Side-chain swaps in a minibinder against a MarR-type protein

The target, an HTH marR-type domain-containing protein from Micrococcaceae: MPVGKTTVVELVQGIQSLHGMLRCVAHLGIEPGEPGLAALGVLGYVHNNPRTRAAAAARWLGVGPAVLSRHVAELESSGMVVRRPDPDDARAQLLELTDAGRAAVERSIRQRGLLLQEMLVDWDESEARDAIETLGKIETILRAGVERGAGRRGAEGKAAV

The starting design, a 63-residue minibinder: MDYDKQFDSIKDRIEFLEKNKDDPELAFFHYLKFLPYDGFEDEITDEDYDKINKLGLEAAEKL

A model of the two together, with the target as the first chain:
Amino acid sequence: MPVGKTTVVELVQGIQSLHGMLRCVAHLGIEPGEPGLAALGVLGYVHNNPRTRAAAAARWLGVGPAVLSRHVAELESSGMVVRRPDPDDARAQLLELTDAGRAAVERSIRQRGLLLQEMLVDWDESEARDAIETLGKIETILRAGVERGAGRRGAEGKAAV
Amino acid sequence: MDYDKQFDSIKDRIEFLEKNKDDPELAFFHYLKFLPYDGFEDEITDEDYDKINKLGLEAAEKL
């Protein structure tokens, strides 16, 4: 039976609600002097995309260069990221994690894992594995939709055949 | 281009989504692409956050 339109709307609402709760929890964990959540998002992106260009990080976040530069400056001031000239284009900057930046990301992942394990004390392994599988399917569908939009833009420019 | 349009303010992103509400595919996929990594998190108000989510949901309803 195909997924009905009402069910699709409920899924979107569920994603919005979960994202909102994760935002609330993340804000409670920010200590004075630490980078803000948007800057920490840049840190996570660089961790997953080593030696990325600043422009790529800006495109990923949907922000202009000035906004990204502010986030990177915050991370630099906290000792978590450094800029390096791109050897292939002197006008471009690569972002690298410092050892402190890497440690901060790894600590955050570990802390979230421990907290979640405590929250799941009444779950069994199969419930957790099912949730992981479902979240993976949702991520794959969303990523494909975003990529289809970008690819469709290129294909439509060539779609005279 | 429009699917990956970047903004210097959250107000401009809201205006973009409102302006394109009659193109639900563009509005929804732009909303969806940047929801998980909102580069404006530290300056976005709860009101603007809710408005963006509402615009995204409205676009999804029209697909």
């Amino acid at each position: 039976m195909p997924v009905g339109k009402t069910t699709v709307v409920e899924l979107v609402q569920g994603i919005q609600s979960l994202h909102g709760m994760l935002r609330c929890v993340a804000h409670l964990g920010i200590e004075p002097g630490e980078p803000g959540l948007a800057a920490l998002g840049v840190l996570g992106y660089v961790h997953n995309n080593p030696r990325t260009r600043a422009a790529a990080a800006a495109r990923w976040l949907g922000v202009g260069p000035a906004v990204l530069s502010r986030h990177v400056a915050e991370l630099e001031s906290s000792g978590m990221v450094v800029r390096r000239p791109d050897p292939d284009d002197a006008r471009a900057q690569l972002l690298e994690l410092t050892d402190a930046g890497r440690a901060a990301v790894e600590r955050s992942i570990r802390q979230r894992g421990l907290l979640l394990q405590e929250m799941l004390v009444d779950w069994d392994e199969s419930e957790a594995r099912d949730a992981i599988e479902t979240l993976g399917k949702i991520e794959t569908i969303l990523r494909a939709g975003v990529e289809r939009g970008a690819g469709r833009r290129g294909a439509e420019g060539k779609a005279a055949v | 281009m429009d699917y990956d349009k970047q903004f210097d303010s959250i107000k401009d992103r809201i205006e973009f989504l409102e302006k394109n509400k009659d193109d639900p595919e563009l509005a929804f996929f732009h909303y969806l692409k940047f929801l998980p990594y909102d580069g404006f998190e530290d300056e976005i108000t709860d009101e603007d956050y809710d408005k963006i989510n509402k615009l995204g949901l409205e676009a999804a309803e029209k697909l």

The site on the target was mostly helical. It included a stretch from Lys5 to His27, a patch around Leu37 and Ala38, a segment from Trp60 through the Gly62–Gly64 loop to His71, and a region from Leu142 to Arg153. The binder faced it chiefly with its opening loop, its second and third helices, and the loop joining those helices.

Every structure and binding outcome described here was computed, not measured. Each variant was made from, and compared with, the best design up to that point, called the parent sequence. Swaps always refer to the binder, and residues of the target are identified as such.

1. The variant with Glu41Leu and Tyr49Lys was predicted to bind worse than the starting design. Glu41, in the connecting loop, had formed a salt bridge with target Arg23 and a hydrogen bond with target His27. Tyr49, in the third helix, had lain against target His19 and Arg23 and hydrogen-bonded to the histidine. The variant could not be placed reliably on the target. Removing a negative charge and adding a positive one near an arginine was a plausible cause, though the swaps were not separated.

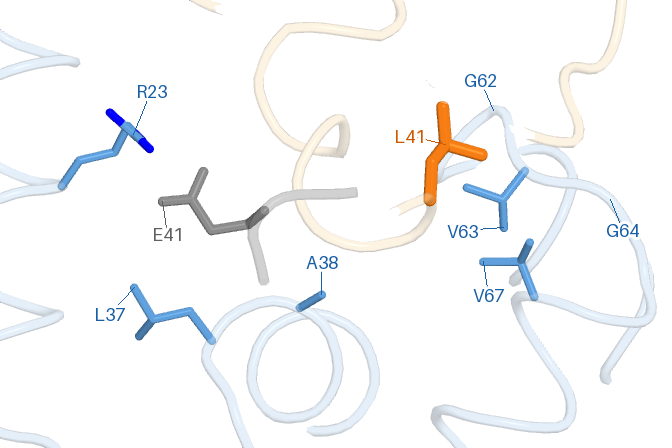
Glu41Leu, laid onto the earlier design's pose near target Arg23, Leu37 and Ala38, with the old side chain gray, the new one orange and target residues blue. Throughout, dashed lines are the polar contacts of just the one model drawn; the discussion ignores those that don't recur across predictions.

2. Lys33Arg left predicted binding essentially unchanged. The lysine, in the second helix, had made no lasting contact, whereas arginine hydrogen-bonded to the backbone of target Arg59 and rested against target Val146. It also came near the positive charge of target Arg153, which may have offset those gains. The swap was not kept.

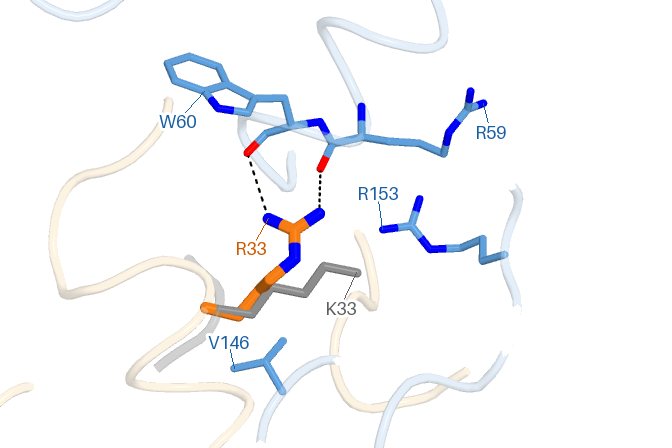
Lys33Arg with target Arg59, Trp60, Val146 and Arg153.

3. With Leu57Ala and Glu61Asp, predicted binding was reduced. In the third helix, Leu57 had covered target Val9, Val12 and Gln13, while Glu61 had touched Val9 and made a backbone hydrogen bond with target Lys5. No dependable model of the complex emerged. Both swaps shortened side chains, probably leaving the target's greasy valines less well covered.

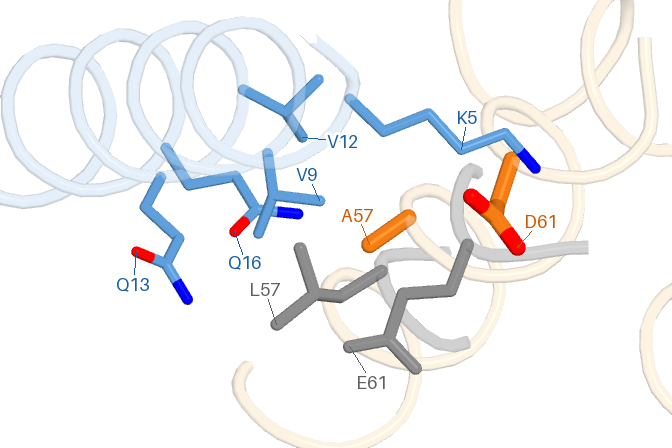
Leu57Ala and Glu61Asp with target Lys5, Val9, Val12, Gln13 and Gln16.

4. Leu32Arg together with Ala60Thr made no appreciable difference to predicted binding. Position 32, in the second helix, gave up its packing on target Leu142 and only grazed target Val146. Meanwhile Thr60, in the third helix, met target Val12 more fully than alanine had, and binder Tyr31 also settled against that valine. Binder Glu41 lost its salt bridge with target Arg23. Gains and losses may have balanced, and the starting design remained the parent sequence.

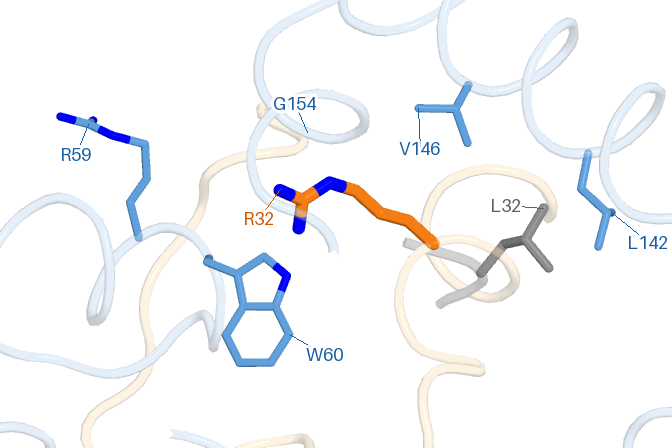
Leu32Arg with target Arg59, Trp60, Leu142 and Val146.

5. The Asp23Lys variant was predicted to bind far better. Neither residue at this binder loop position made a lasting contact with the target. Elsewhere, binder Glu41 let go of target Arg23 and gained a backbone hydrogen bond with target His27. The contacts did not explain so large a gain, although reversing a charge might have affected the acidic binder's own fold. This variant became the parent sequence.

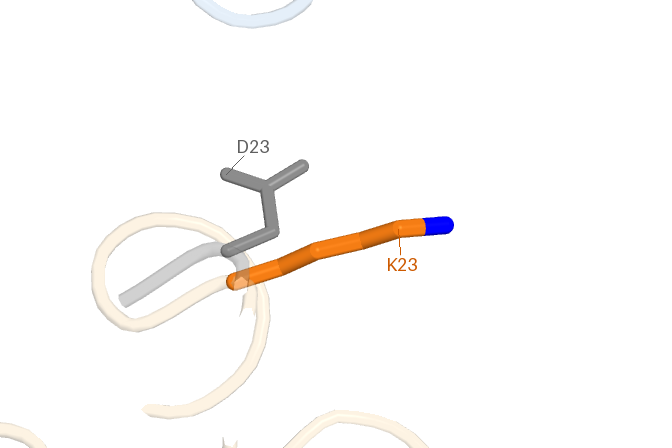
Asp23Lys, with no target residue close enough to be drawn.

6. Predicted binding was reduced by Asp4Glu and Asp48Glu. Both swaps kept the charge and lengthened the side chain by one carbon. Glu4, in the opening loop, now reached target Arg153, while position 48, in the third helix, stayed out of contact. A salt bridge that binder Asp46 made with target Arg23 in the parent sequence disappeared, and that loss may have outweighed the new contact.

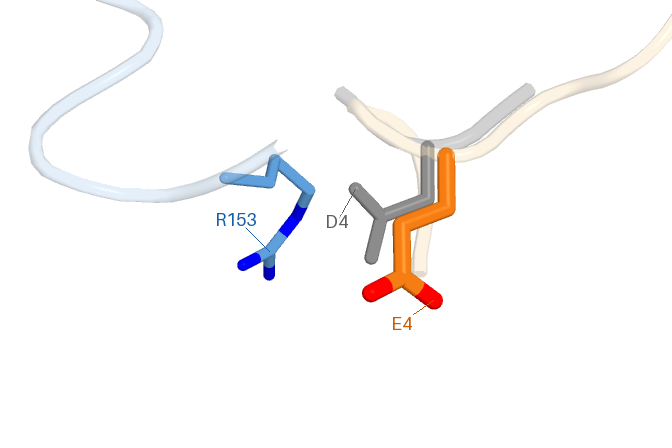
Asp4Glu with target Arg153.

7. On its own, Arg13Gln greatly reduced predicted binding. Arg13, in the first helix, had only brushed target Gly62, and glutamine made no steady contact. The larger changes lay elsewhere: binder Glu41 returned to target Arg23 and lost its backbone hydrogen bond with target His27, binder Asp46 lost its salt bridge, and binder Asp42 no longer lay against target Leu37. The arginine may therefore have helped indirectly, by holding the connecting loop in position.

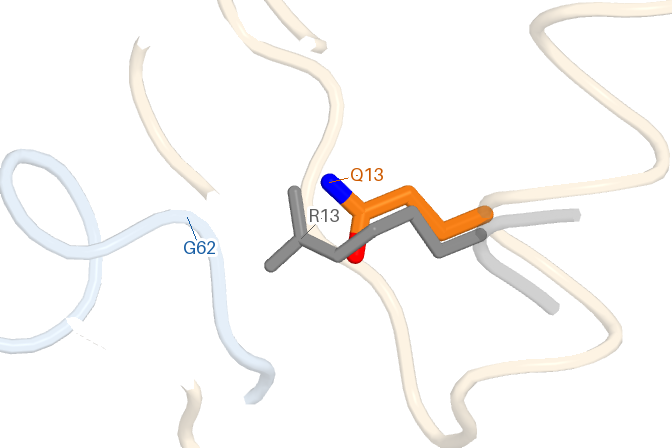
Arg13Gln with target Gly62.

8. A variant combining Asp4Glu and Arg13Gln was predicted to bind far worse. Glu4 just skimmed target Arg153, Gln13 stayed out of contact, and binder Glu41, Asp42 and Asp46 shifted as they had with Arg13Gln alone. New contacts from binder Gln6 to the backbone of target Ala58, and from binder Phe40 to target Val63, did not compensate. The repeated pattern pointed to Arg13Gln as the likely cause.

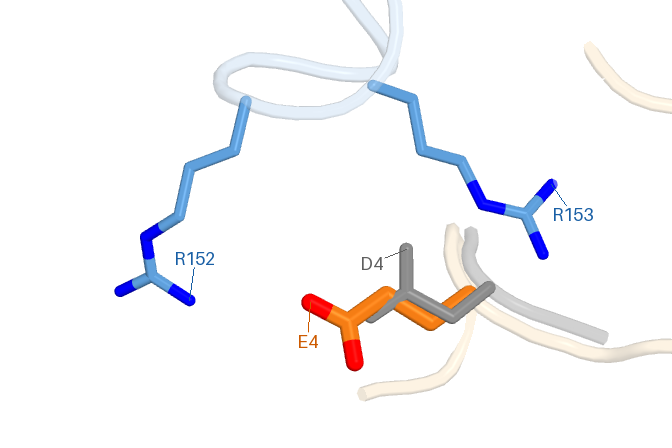
Asp4Glu with target Arg152 and Arg153.

9. Predicted binding fell sharply with Leu32Met. In the parent sequence, leucine spanned target Leu142 and Val146, but methionine held only Leu142. Binder Phe34 gained contact with target His19, and binder Glu41 lost its backbone hydrogen bond with target His27. Branched leucine may have fitted better than flexible methionine. However, arginine had been tolerated here alongside Ala60Thr in the starting design, so the need for leucine seemed to depend on context.

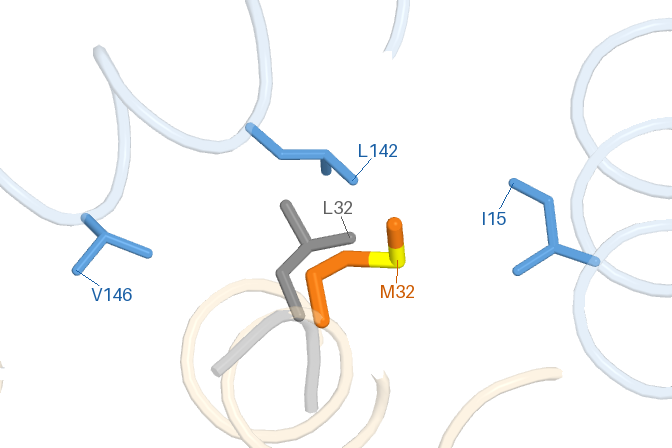
Leu32Met with target Ile15, Leu142 and Val146.

10. Tyr37Trp and Glu41Lys gave a variant that was predicted to bind far worse. From the connecting loop, Tyr37 had nestled among target Ala38, Gly41, Val42 and Leu61 and hydrogen-bonded to the Ala38 backbone. Glu41 had contacted target His27 and Leu37. The variant's position on the target was uncertain. Tryptophan is bulkier and lacks tyrosine's hydroxyl, and lysine would bring a positive charge toward target Arg23, so either could have been responsible.

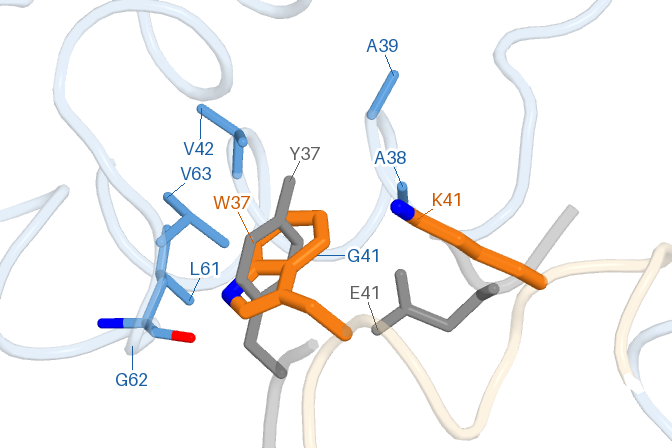
Tyr37Trp and Glu41Lys with target Ala38, Gly41, Val42, Leu61 and Val63.

11. For Asp46Ser with Asn53His, predicted binding was greatly reduced. In the third helix, Asp46 had paired with target Arg23, and Asn53 had sat against target Gln16 and made a backbone hydrogen bond with it. The prediction settled on no trustworthy arrangement. Serine cannot form a salt bridge, and a histidine ring may have crowded the glutamine, but their separate effects remained unknown.

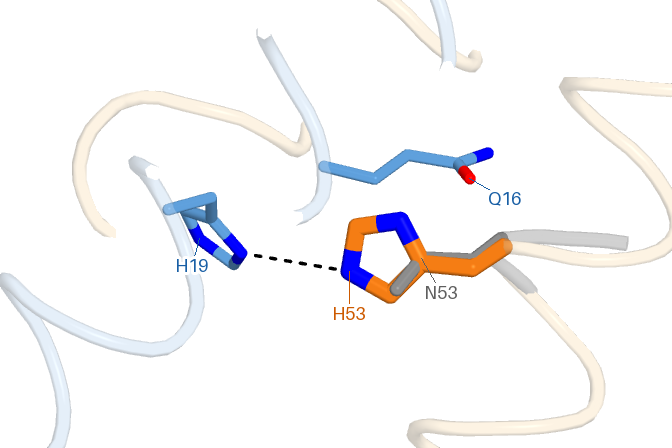
Asn53His with target Gln16 and His19.

12. The single swap Phe40Met was predicted to make binding far worse. In the connecting loop, phenylalanine had rested on target Val67. Methionine instead touched target Leu61, Val63 and His71, with a backbone hydrogen bond to the histidine, and binder Asp38 gained a salt bridge with target Arg23. However, binder Gln6 lost its packing on target Arg59 and Gly62, and binder Tyr37 left target Gly41. The rigid ring may have kept these neighbors seated, a role that new contacts did not replace.

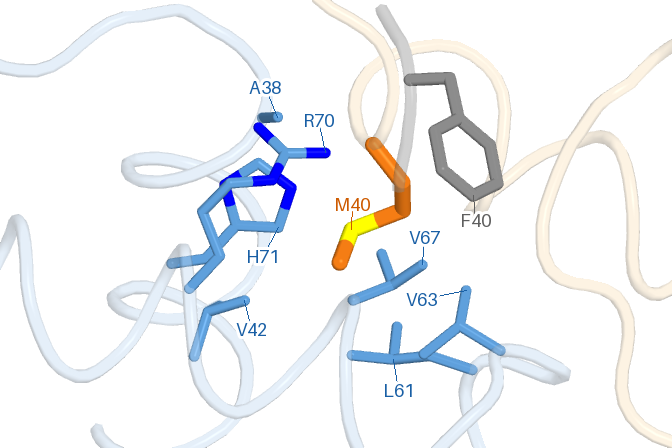
Phe40Met with target Leu61, Val63, Val67 and His71.

13. With Gln6Tyr and Glu41Asp, the design was predicted to bind far worse. Gln6, in the opening loop, had fitted against target Arg59, Gly62 and Val63 and hydrogen-bonded to the Val63 backbone. Glu41 had engaged target His27 and Leu37. No reliable complex was obtained. A broad ring may not have suited the glutamine's niche, and aspartate kept the charge at position 41 but shortened its reach.

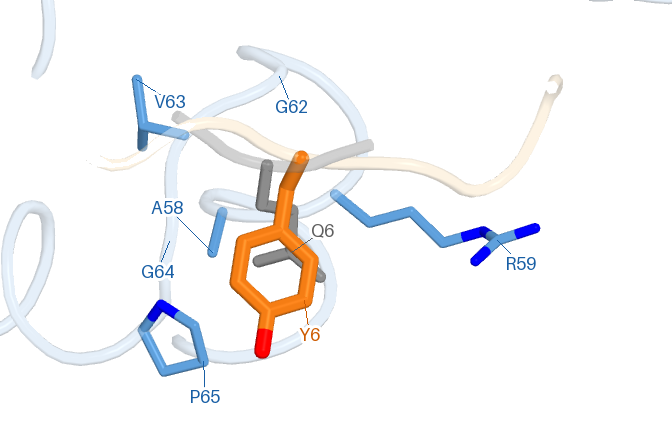
Gln6Tyr with target Arg59, Gly62, Val63 and Gly64.

14. Predicted binding was greatly improved by Asp4Glu with Pro36Arg. Pro36, at the end of the second helix, had made no steady contact, but arginine lay against target Trp60 and hydrogen-bonded to its backbone. Glu4 reached target Arg153, and binder Tyr37 gained contact with target Val63. Arginine's long chain and hydrogen-bonding tip suit an aromatic residue with an accessible carbonyl. Since Asp4Glu had appeared in earlier losing variants, Pro36Arg seemed the likelier contributor, but it was never tested alone. Both swaps joined Lys23 in the new parent sequence.

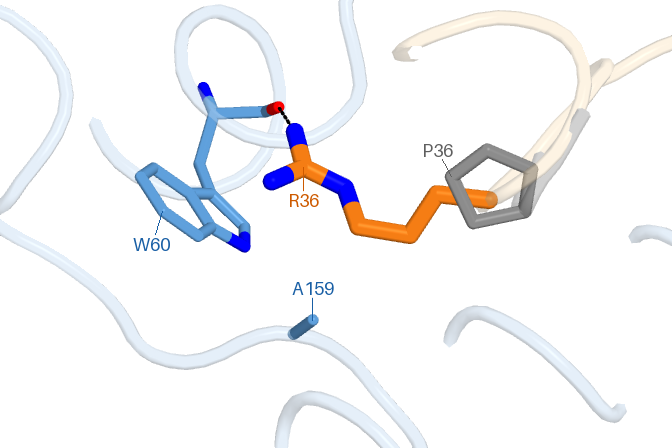
Pro36Arg with target Trp60 and Ala159.

15. The variant carrying Phe28Ile and Arg36Leu was predicted to bind far worse. Phe28, in the second helix, had lightly touched target Val12 and Leu142, and isoleucine held neither. Leu36 lost arginine's hold on target Trp60 and only grazed target Val146, from which binder Leu32 withdrew. Binder Lys33 took up a hydrogen bond to the Trp60 backbone, apparently without making up for these losses.

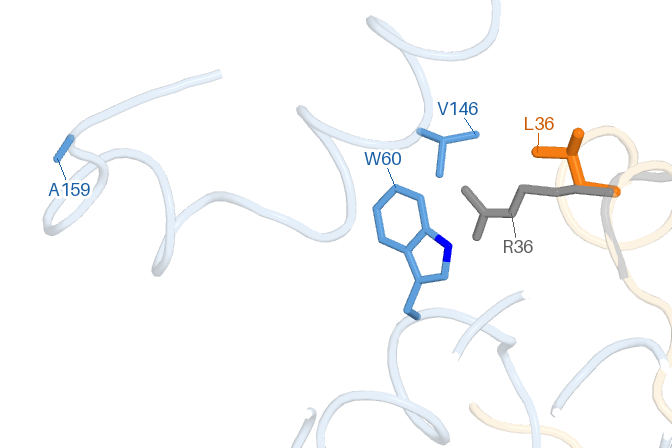
Arg36Leu with target Trp60, Val146 and Ala159.

16. Pairing Phe29Tyr with Arg36Leu greatly reduced predicted binding. In the second helix, tyrosine lay on target Val146 as phenylalanine had, but Leu36 made no lasting contact. Binder Lys33 again bonded to the backbone of target Trp60, and binder Asp46 lost its salt bridge with target Arg23. Large losses in both Arg36Leu variants supported a role for the arginine, although each carried another swap.

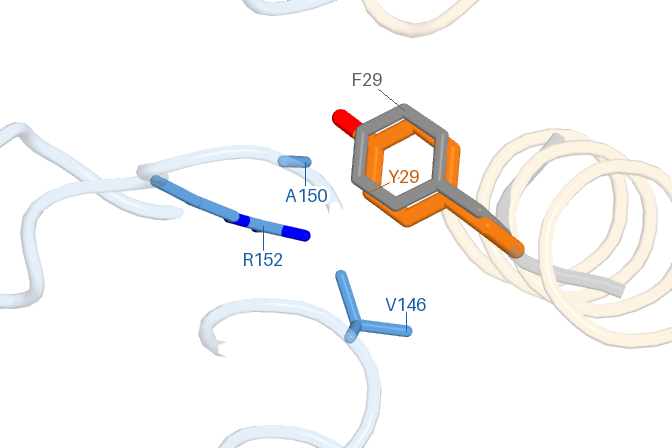
Phe29Tyr with target Val146, Ala150 and Arg152.

17. After Asp8Gly and Gly39Ala, predicted binding was much reduced. In the opening loop, position 8 lost a faint contact with target Gly64 and still skimmed target Val67. Ala39 kept glycine's backbone hydrogen bond with target His71 and added packing on target Val63. However, binder Glu43 lost its salt bridge with target Arg70, binder Gln6 left target Arg59, and binder Glu41 exchanged its backbone hydrogen bond with target His27 for a side-chain one. Glycine permits unusual backbone angles, so adding it to one loop and removing it from another may have reshaped either.

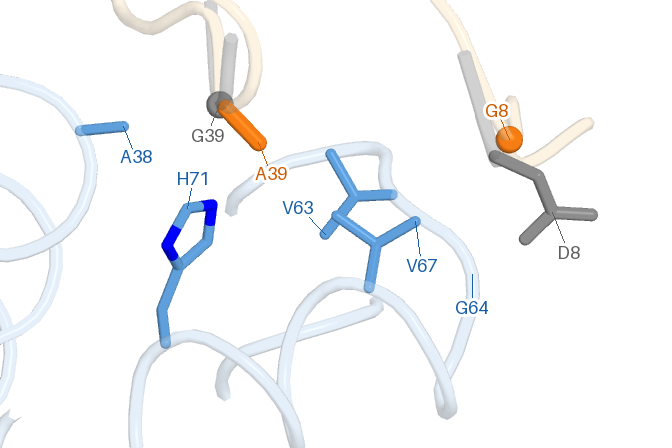
Gly39Ala and Asp8Gly with target Val63, Gly64, Val67 and His71.

18. The Tyr37Ser and Phe40Arg variant was predicted to bind far worse. Tyr37 had filled the space among target Ala38, Gly41, Leu61 and Val63, and Phe40 had covered target Val67. Without these rings, the binder could not be positioned with confidence. A small polar residue and a charged one were probably poor partners for this largely nonpolar surface.

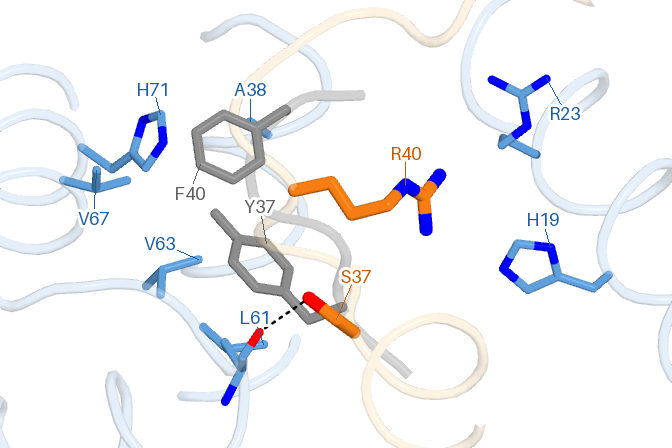
Tyr37Ser and Phe40Arg with target Ala38, Leu61, Val63, Val67 and His71.

19. Gln6Met with Phe40Tyr lowered predicted binding by a wide margin. Methionine spread its contacts to target Ala58 and Pro65 but could not make glutamine's hydrogen bond to the backbone of target Val63. Tyr40 only brushed target Val67 and nearby residues. Binder Glu41 and Asp42 both lost their packing on target Leu37, and Glu41 its backbone hydrogen bond with target His27. Broader but looser contact seemed a poor exchange for the original fit.

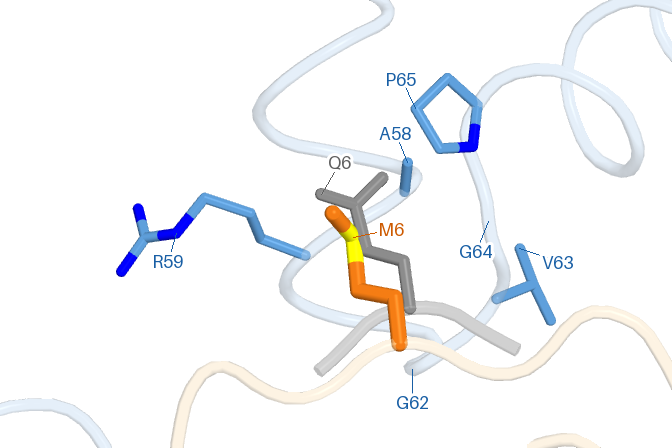
Gln6Met with target Ala58, Arg59, Gly62, Val63 and Pro65.

The best design overall was variant 14, which carried Asp4Glu, Asp23Lys and Pro36Arg. It was predicted to bind far better than the starting design, with a confidently modelled interface.

Its sequence: MDYEKQFDSIKDRIEFLEKNKDKPELAFFHYLKFLRYDGFEDEITDEDYDKINKLGLEAAEKL

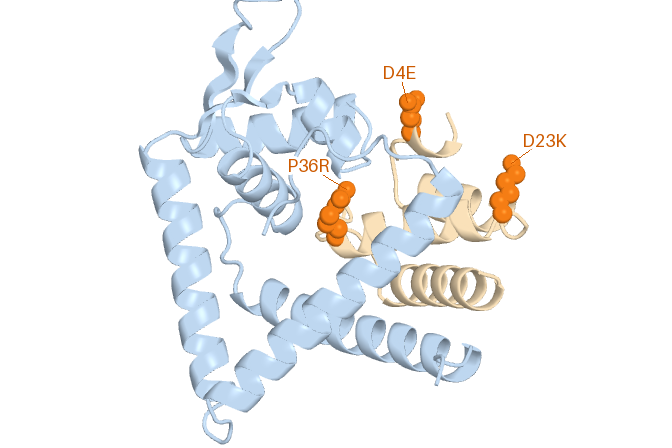
The whole final complex, with the target pale blue, the binder pale orange and the side chains that differ from the start as orange spheres.

Against this target, the predictions favored a connecting loop with Tyr37 and Phe40 on the nonpolar surface around target Ala38, Leu61, Val63 and Val67, and glycine at binder position 39. They favored acidic side chains nearby: Glu41 and Asp42 by target Leu37, Glu43 at target Arg70, and Asp46 at target Arg23. Binder Gln6 and Arg36 supplied hydrogen bonds to the target backbone at Val63 and Trp60, and binder Glu4 lay against target Arg153. Along the helices, the favored design used hydrophobic Phe29 and Leu32 on target Leu142 and Val146, Leu57 on target Val9 and Val12, and hydrogen-bonding Tyr49 and Asn53 at target His19 and Gln16. Many of these preferences rested on paired swaps or on modelled contacts alone.

The clearest evidence came from single swaps, where the predictions favored binder Lys23 over aspartate, Arg13 over glutamine, and Leu32 and Phe40 over methionine, even though Lys23 and Arg13 made little or no contact with the target. The predictions argued against removing the loop's aromatic rings, putting lysine in place of the residues near target Arg23, and accepting new contacts at the cost of the existing fit.